# Antibody Fv substitutions against a UPF0033 domain-containing protein

A tyrosine on a β-strand is the only aromatic residue in this site on a UPF0033 domain-containing protein from Alphaproteobacteria. The rest is a mix of aliphatic, polar and charged side chains in strands, helix and loops.

Target sequence: MKNKNSEPKYFLDITKEVCPITFVRVRLQIEKMSPNEILEVLLQGEEPMSSILSSVEELGHTILSVDLDPPSDKVSPPIYRALIKSQAKGKDN

Starting Fv: VH: QVQLQQSGPELVKPGASVKISCKASGYYFKLFFMSWVKQRPGEGPEWIGRILPLNGVTSSTGKFKDKATLTADKSSNTAYIHLSSLTSEDSAVYFCARFSRPRPFEYWGQGTTLTVSS VL: DIQMTQSPASLSASVGEAVTITCRLSENVNNYLAWYQQKQGKSPQLLVYRASNLAEGVPSRFSGSGSGTQFSLKINSLQPEDFGTYYCQHYYDVPLTFGGGTKLEIK

Modelled complex:
């Protein structure tokens, strides 16, 4: 049985969503998460990924990794996989 | 084809600073963490820290907090490590390596030898 | 930080023998452990990722095993080109850390 502490507990596939729904869904999911829980997000396109990564960093969460999904660039536009670890809000503590 | 090309060897005097570059090609540079690794002769690799070029966010070990500054230039697909207040302990080979969680350091630069000598 | 203890520090073996290198960690990293081979004067090269998956082009005589806090790299039927230094590395969380290395000499 694999240890689940380090694996994503939550998953969002928003490759079929458009702005602003993509950003709203990611933010709302993170707001429900406890500290150190991990969200896996699938996004298609560089611009949505850049926007979401900048936003979660601004909120103080940790980006663990950004990768292609699949691991190659055969899909156009590429699908990106981001792992985001939620953190306690600094200003609330 | 992913390639990481580092700047050439450096010979510097104690107290000086140096900036080592790592030019990336063959992948989406700004969306992958780039790590820097130090390796002294006869020792294992030591992770210095990383940068996400997209937004410039960095993290590094406390040991390197005041020694190394990581930057990236998205327009030229180049990551940099700036090493300051050099001593002989900083003499090492410095590598850049692209991080990916499925296959962590699959791609490495060729290494840049830094020699700090009086 | 996750501490990594790699053993043995050095190892001599003959061509055709099998060897095992181990890596013990202070914390559970699930299967987020990699193995690298490094030739003198060269960059490390990825051999194994996620504990047991061979990187592209790596010969099948290499195998990785383990999970959690204990991991092994086995090399069956050693070849002359296998000499060099081997490192384990976890990528479960930051900071990323490497083992101290195992120098493998073929004799």
């Amino acid at each position: 049985m694999k240890n689940k502490n380090s694996e994503p507990k939550y998953f969002l596939d928003i490759t079929k969503e458009v702005c602003p729904i993509t950003f709203v869904r990611v933010r709302l999911q993170i707001e429900k998460m406890s500290p150190n829980e991990i969200l896996e997000v699938l996004l298609q396109g560089e611009e949505p990924m850049s926007s979401i990564l900048s936003s979660v960093e601004e909120l103080g969460h940790t980006i663990l990794s950004v990768d292609l999904d699949p691991p190659s660039d055969k899909v156009s536009p590429p699908i990106y996989r981001a792992l985001i670890k939620s953190q306690a809000k600094g200003k609330d503590n | 084809q992913v390639q990481l090309q580092q700047s050439g060897p450096e010979l510097v005097k104690p107290g000086a600073s140096v900036k080592i570059s790592c030019k990336a090609s063959g992948y989406y540079f700004k969306l992958f963490f780039m790590s820097w690794v130090k390796q002294r002769p006869g020792e294992g690799p030591e992770w210095i820290g990383r940068i996400l070029p997209l937004n410039g966010v960095t993290s590094s070990t406390g040991k390197f907090k005041d020694k190394a500054t990581l930057t990236a230039d998205k327009s030229s697909n180049t990551a940099y490590i700036h090493l300051s207040s050099l001593t002989s302990e900083d003499s090492a080979v410095y590598f850049c390596a692209r991080f990916s969680r499925p296959r962590p350091f699959e791609y490495w630069g060729q290494g840049t030898t830094l020699t700090v000598s009086s | 930080d996750i501490q990594m203890t790699q053993s043995p520090a050095s190892l001599s073996a003959s061509v055709g023998e099998a060897v095992t290198i181990t890596c013990r960690l202070s914390e559970n990293v699930n299967n987020y452990l990699a193995w690298y081979q490094q030739k003198q004067g060269k960059s490390p090269q990825l051999l194994v990722y996620r504990a047991s998956n061979l990187a592209e082009g790596v010969p099948s005589r290499f195998s990785g095993s383990g999970s959690g806090t204990q991991f092994s790299l086995k090399i069956n039927s050693l070849q002359p080109e296998d000499f060099g230094t081997y490192y384990c590395q976890h990528y479960y969380d930051v900071p990323l850390t490497f083992g101290g290395g195992t120098k493998l000499e073929i004799k």

All structures and binding changes were computed, and none was checked by experiment. Binder residues are marked HC (heavy chain) or LC (light chain), and unmarked residues belong to the target. Numbering is sequential along each chain.

In the starting model, CDR-H1 lay against E46, L68 and Y80, while CDR-H2 spanned the helix and the strand backbone at I63 and L64. CDR-H3 gathered around D67, and the light chain reached S6 and K85.

## HC L52A + LC N31H

The predicted effect of HC L52A + LC N31H on binding was negative. HC L52 had only grazed L53 and I63, and LC N31 had no lasting contact. The variant could not be placed reliably, and these sparse contacts did not explain the loss. The starting Fv remained the working design.

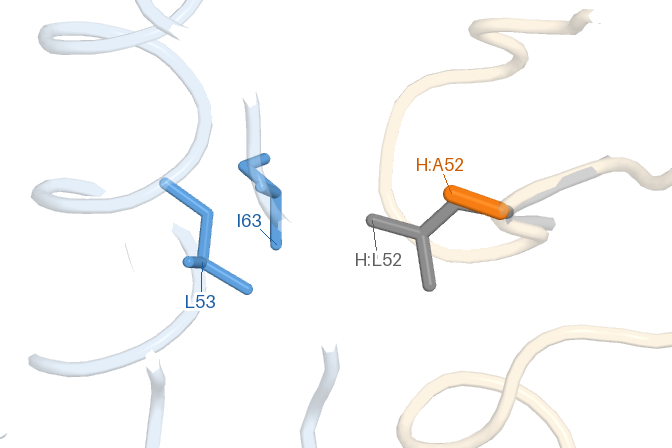
HC L52A is overlaid on the earlier pose, with the old side chain gray, the new one orange and target L53 and I63 blue. Only one of the repeated predictions is pictured each time, with dashes for its possible hydrogen bonds; the text counts only contacts that most of the models share.

## LC Y32I

With LC Y32I, modelled binding got better. The CDR-L1 tyrosine had merely brushed S6, whereas isoleucine settled against it, perhaps because a smaller side chain fitted this loop more closely. Although HC F32 lost L68 and HC R50 lost its hydrogen bond to L64, this became the working design.

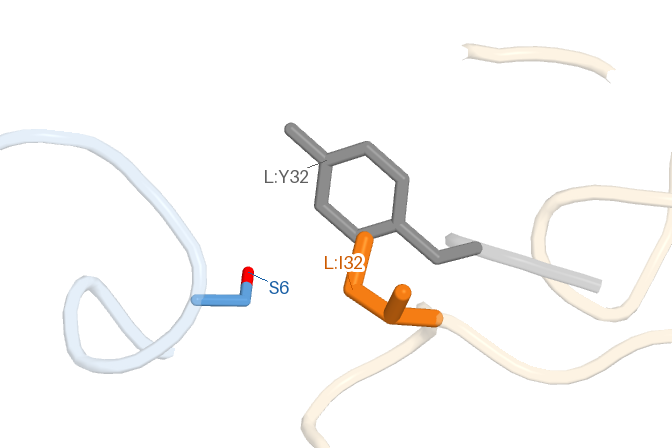
LC Y32I is shown beside target S6.

## HC L54Q

The HC L54Q variant's predicted affinity decreased sharply. The CDR-H2 leucine had rested on M49 and S50 in the helix, and glutamine gave no dependable pose. A polar amide probably made a poor partner for the methionine. Leucine stayed.

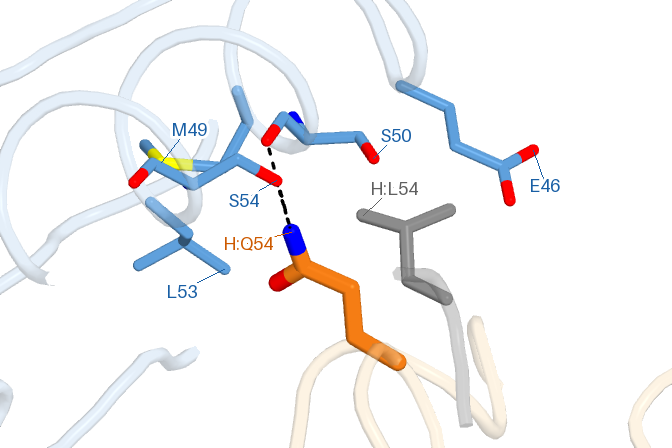
HC L54Q is shown with target E46, M49, S50, L53 and S54.

## HC R50G + LC V29I

HC R50G + LC V29I left the Fv a much weaker predicted binder. HC R50 in CDR-H2 had hydrogen-bonded to the I63 backbone, while LC V29 had no consistent contact. No clear binding mode emerged, and the loss could not be assigned to either substitution alone. Both were dropped.

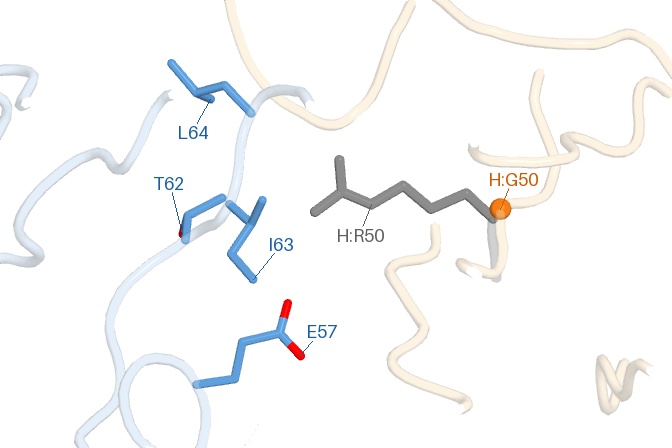
HC R50G is overlaid on the earlier pose near target E57, T62, I63 and L64.

## LC D93I

LC D93I hurt computed binding badly. The CDR-L3 aspartate had formed a salt bridge with K85, which isoleucine could not supply. That missing charge pair plausibly explained why the variant found no convincing placement. Aspartate was kept.

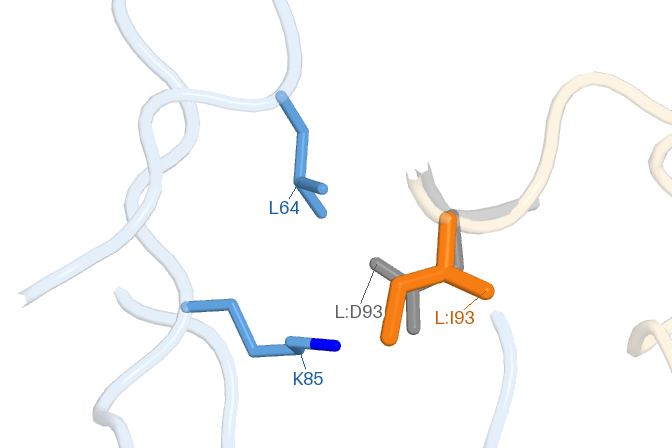
LC D93I is overlaid on the earlier pose near target L64 and K85.

## HC F32M

Variant HC F32M was predicted to preserve affinity. The CDR-H1 phenylalanine had leaned on D67, while methionine only skimmed Y80 in a shifted pose. HC K30 lost its E46 salt bridge and HC Y28 moved from L68 to E46. New contacts from HC L54 to L53 and HC N55 to E57 may have compensated. The working design was unchanged.

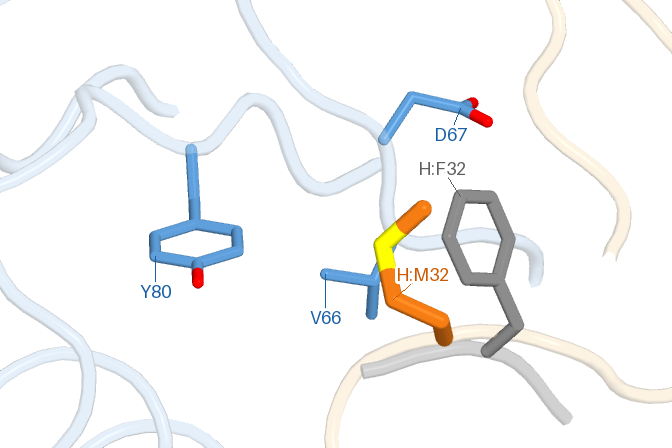
HC F32M is shown with target V66, D67 and Y80.

## HC N55L

The modelled effect of HC N55L on binding was strongly positive. In the working design, this CDR-H2 asparagine had hydrogen-bonded to S54. Leucine lay against L53 instead, suggesting that nonpolar contact with the helix was worth more than a hydrogen bond competing with water. The substitution was carried forward.

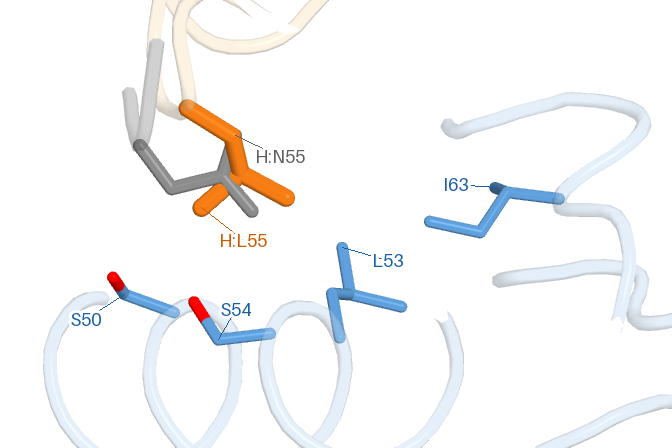
HC N55L is shown with target S50, L53, S54 and I63.

## HC L55T

With HC L55T, predicted binding stayed about where it was. Threonine met S50 in place of L53, and HC F32 lost contact with D67. The threonine methyl group may have preserved enough helix contact to stand in for the larger side chain. The working design kept leucine.

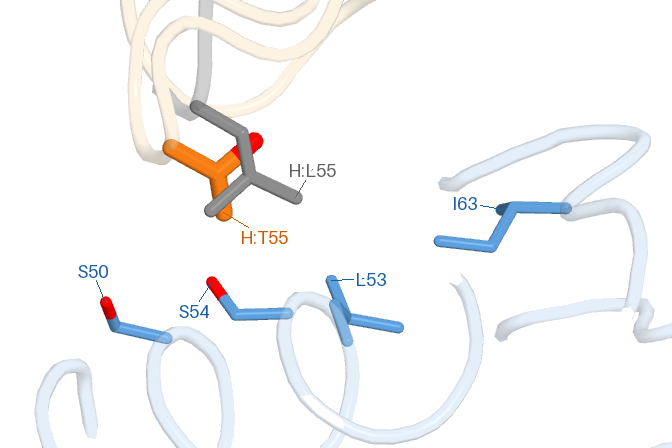
HC L55T is shown with target S50, L53, S54 and I63.

## HC Y28R + HC R50G

The HC Y28R + HC R50G variant's computed affinity was maintained. In CDR-H1, HC R28 traded the tyrosine's L68 contact for a salt bridge with D73 and a hydrogen bond to Y80. HC G50 gave up the hydrogen bonds to the I63 and L64 backbone, and HC R101 left S65. Meanwhile, HC F33 and LC V94 reached L64, and HC L52 reached V66.

Gains apparently balanced losses, so HC R50 was dispensable in this combination. Neither substitution was adopted.

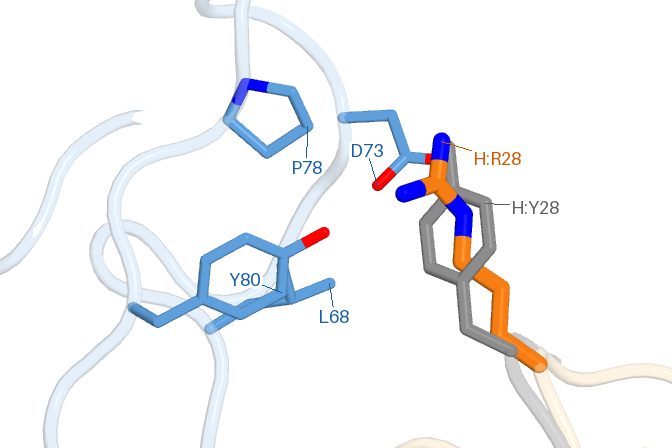
HC Y28R is shown with target L68, D73, P78 and Y80.

## HC F99W

HC F99W left the Fv a far weaker binder in the model. The CDR-H3 phenylalanine had sat against S65, and tryptophan yielded no trustworthy pose. Its larger ring may not have fitted beside the strand. Phenylalanine stayed.

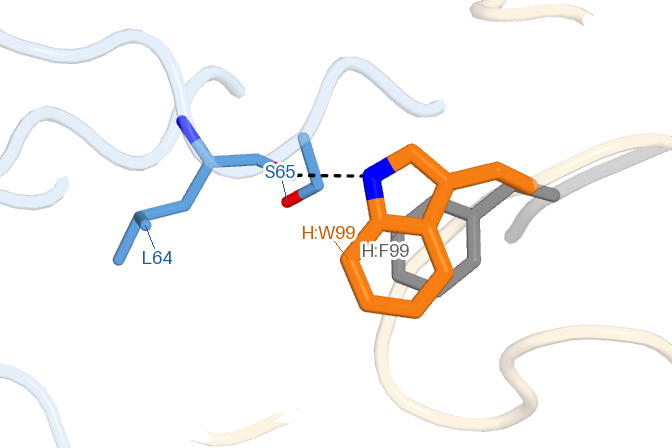
HC F99W is shown with target L64 and S65.

## HC F33D + HC L54F

HC F33D + HC L54F hurt predicted binding severely. HC F33 in CDR-H1 had covered I63 and S65, and HC L54 had touched E46 and M49. The variant could not be positioned with confidence and was dropped. A charge beside I63, extra bulk against the helix, or both could have been responsible.

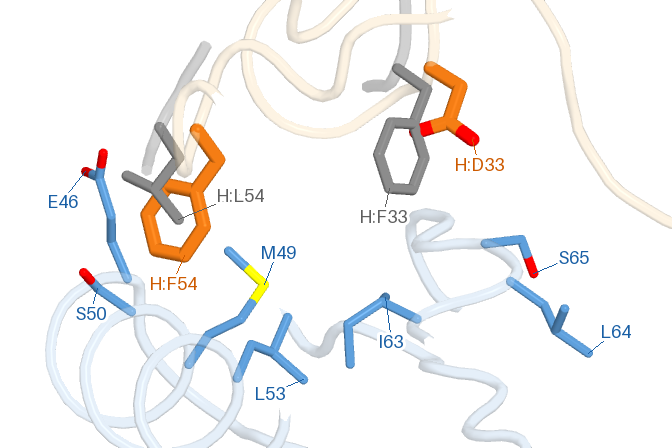
HC F33D + HC L54F is shown with target residues including E46, M49, I63 and S65.

## HC F33Y

Variant HC F33Y was predicted to lower affinity greatly. Adding just a hydroxyl to the ring that covered I63 and S65 left no reliable pose. That group may have lacked room or a hydrogen-bond partner, and the substitution was not kept.

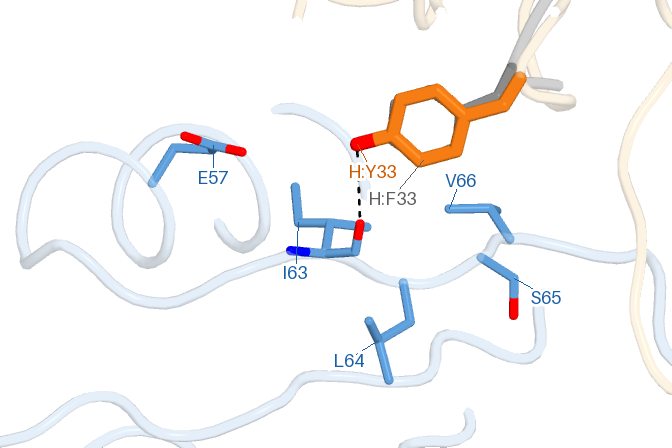
HC F33Y is shown with target E57, I63, L64, S65 and V66.

## HC F99K

The computed effect of HC F99K on binding was strongly negative. A flexible, charged chain replaced the ring against S65, and the complex became uncertain. Together with the tryptophan result, this suggested that both shape and nonpolar character mattered here. The working design stood.

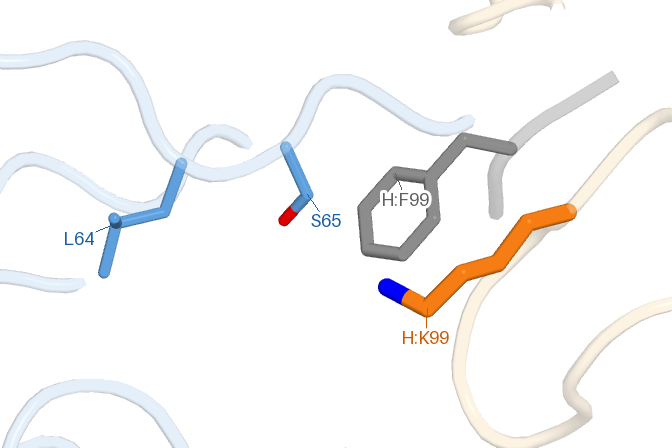
HC F99K is shown with target L64 and S65.

## HC L31R + HC F32W

With HC L31R + HC F32W, expected binding held about level. HC L31 had contacted M49 and Y80, whereas arginine lay along Y80 and hydrogen-bonded to it. HC W32 met L68 in place of D67. Elsewhere, LC N30 gained a hydrogen bond to the N5 backbone, while HC Y28 lost L68 and LC I32 lost E7. This part of CDR-H1 seemed to accommodate larger side chains, but the pair was not carried forward.

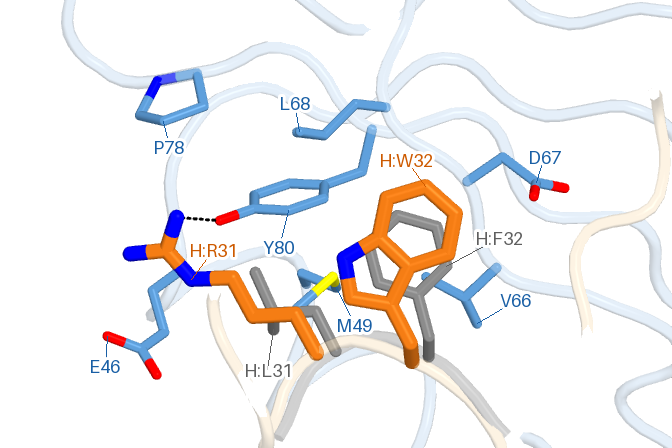
HC L31R + HC F32W is shown with target residues including M49, D67, L68 and Y80.

## HC F33W

The HC F33W variant's modelled affinity decreased steeply. No credible pose emerged once tryptophan replaced the phenylalanine on I63 and S65. As with tyrosine, an aromatic ring was not enough, which pointed to a snug space. Phenylalanine was retained.

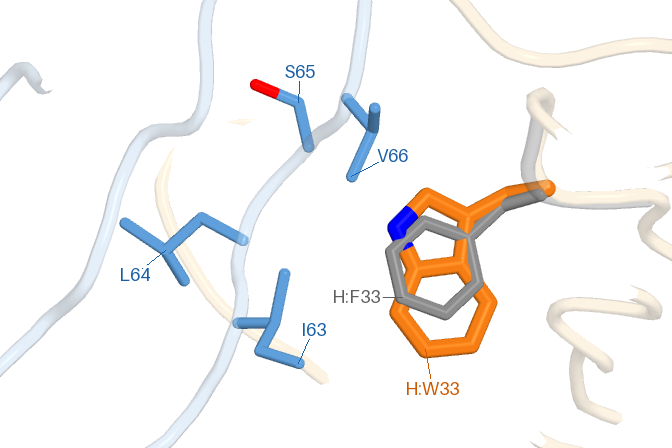
HC F33W is overlaid on the earlier pose near target I63, L64, S65 and V66.

## HC L55D

HC L55D left the Fv a much weaker predicted binder. Leucine had rested against L53, and the aspartate variant had no well-defined placement. Since asparagine had also trailed leucine and threonine, this spot probably disfavored strongly polar groups, particularly an acid near E57. Leucine remained.

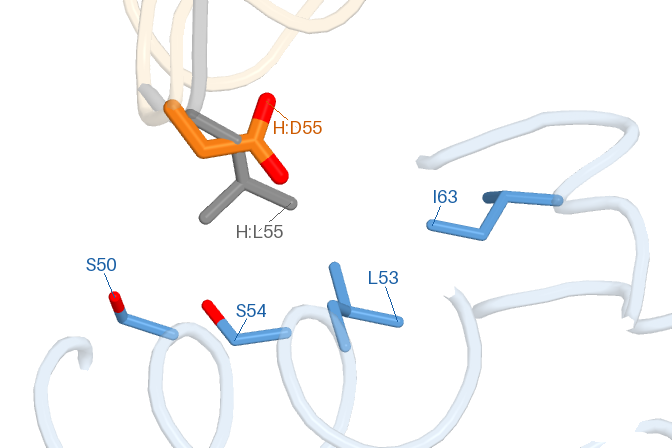
HC L55D is overlaid on the earlier pose near target S50, L53, S54 and I63.

## HC L31I + LC Y92D

HC L31I + LC Y92D helped predicted binding greatly. The β-branched HC I31 kept M49 and Y80 and added V66, extending a hydrophobic cluster. In CDR-L3, LC Y92 had scarcely reached L64, whereas aspartate hydrogen-bonded to S6. LC N30 also engaged S6, while HC R101 lost a salt bridge with E7 and LC I32 lost contact with it. Neither substitution was tried alone, so the credit could not be divided. Both were kept.

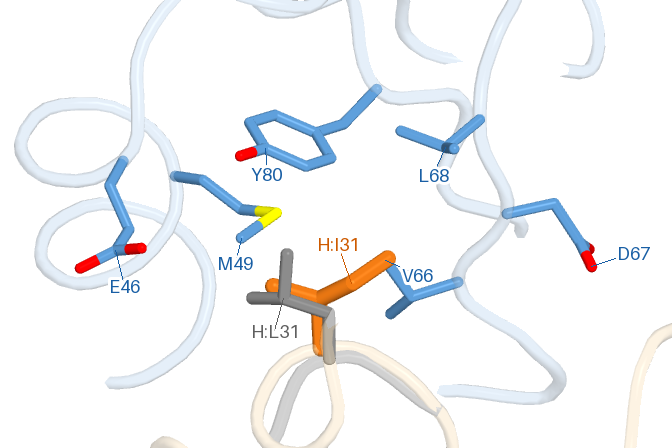
HC L31I is shown with target E46, M49, V66, D67, L68 and Y80.

## HC L31I + HC N55L + LC Y32I + LC Y92D

The best design overall carried these four substitutions. It was predicted to bind far better than the starting Fv, with a confidently modelled interface.

Final Fv: VH: QVQLQQSGPELVKPGASVKISCKASGYYFKIFFMSWVKQRPGEGPEWIGRILPLLGVTSSTGKFKDKATLTADKSSNTAYIHLSSLTSEDSAVYFCARFSRPRPFEYWGQGTTLTVSS VL: DIQMTQSPASLSASVGEAVTITCRLSENVNNILAWYQQKQGKSPQLLVYRASNLAEGVPSRFSGSGSGTQFSLKINSLQPEDFGTYYCQHYDDVPLTFGGGTKLEIK

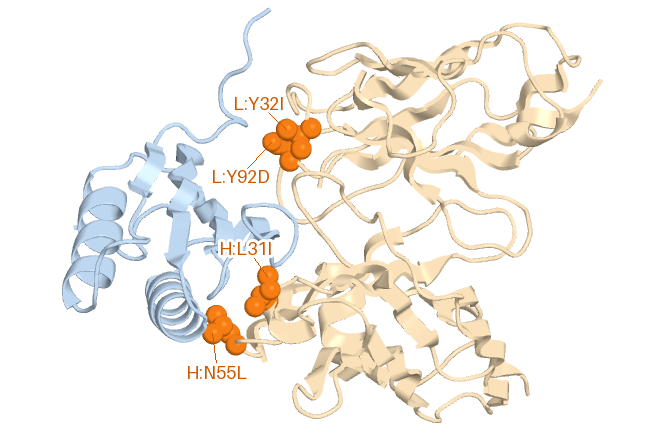
The whole final complex is shown with the target pale blue, the binder pale orange and side chains that differ from the start as orange spheres.

Against the strand at I63 and S65, the predictions favored phenylalanine at HC 33 and HC 99, with HC S100, HC R101 and HC P102 holding nearby D67. Along the helix, they favored medium-sized, uncharged side chains: leucine at HC 54 and leucine or threonine at HC 55. Isoleucine at HC 31 bridged M49, V66 and Y80, though its benefit was seen only together with LC D92.

On the light chain, the predictions favored an acid at LC 93 opposite K85, and LC I32 with the hydrogen-bonding LC D92 beside S6. HC 28, HC 31 and HC 32 tolerated change in the combinations tried, whereas removing HC R50 depended on context.

The predictions argued against larger rings or charges at HC 33 and HC 99, glutamine at HC 54, aspartate at HC 55, and a hydrophobic replacement for LC D93.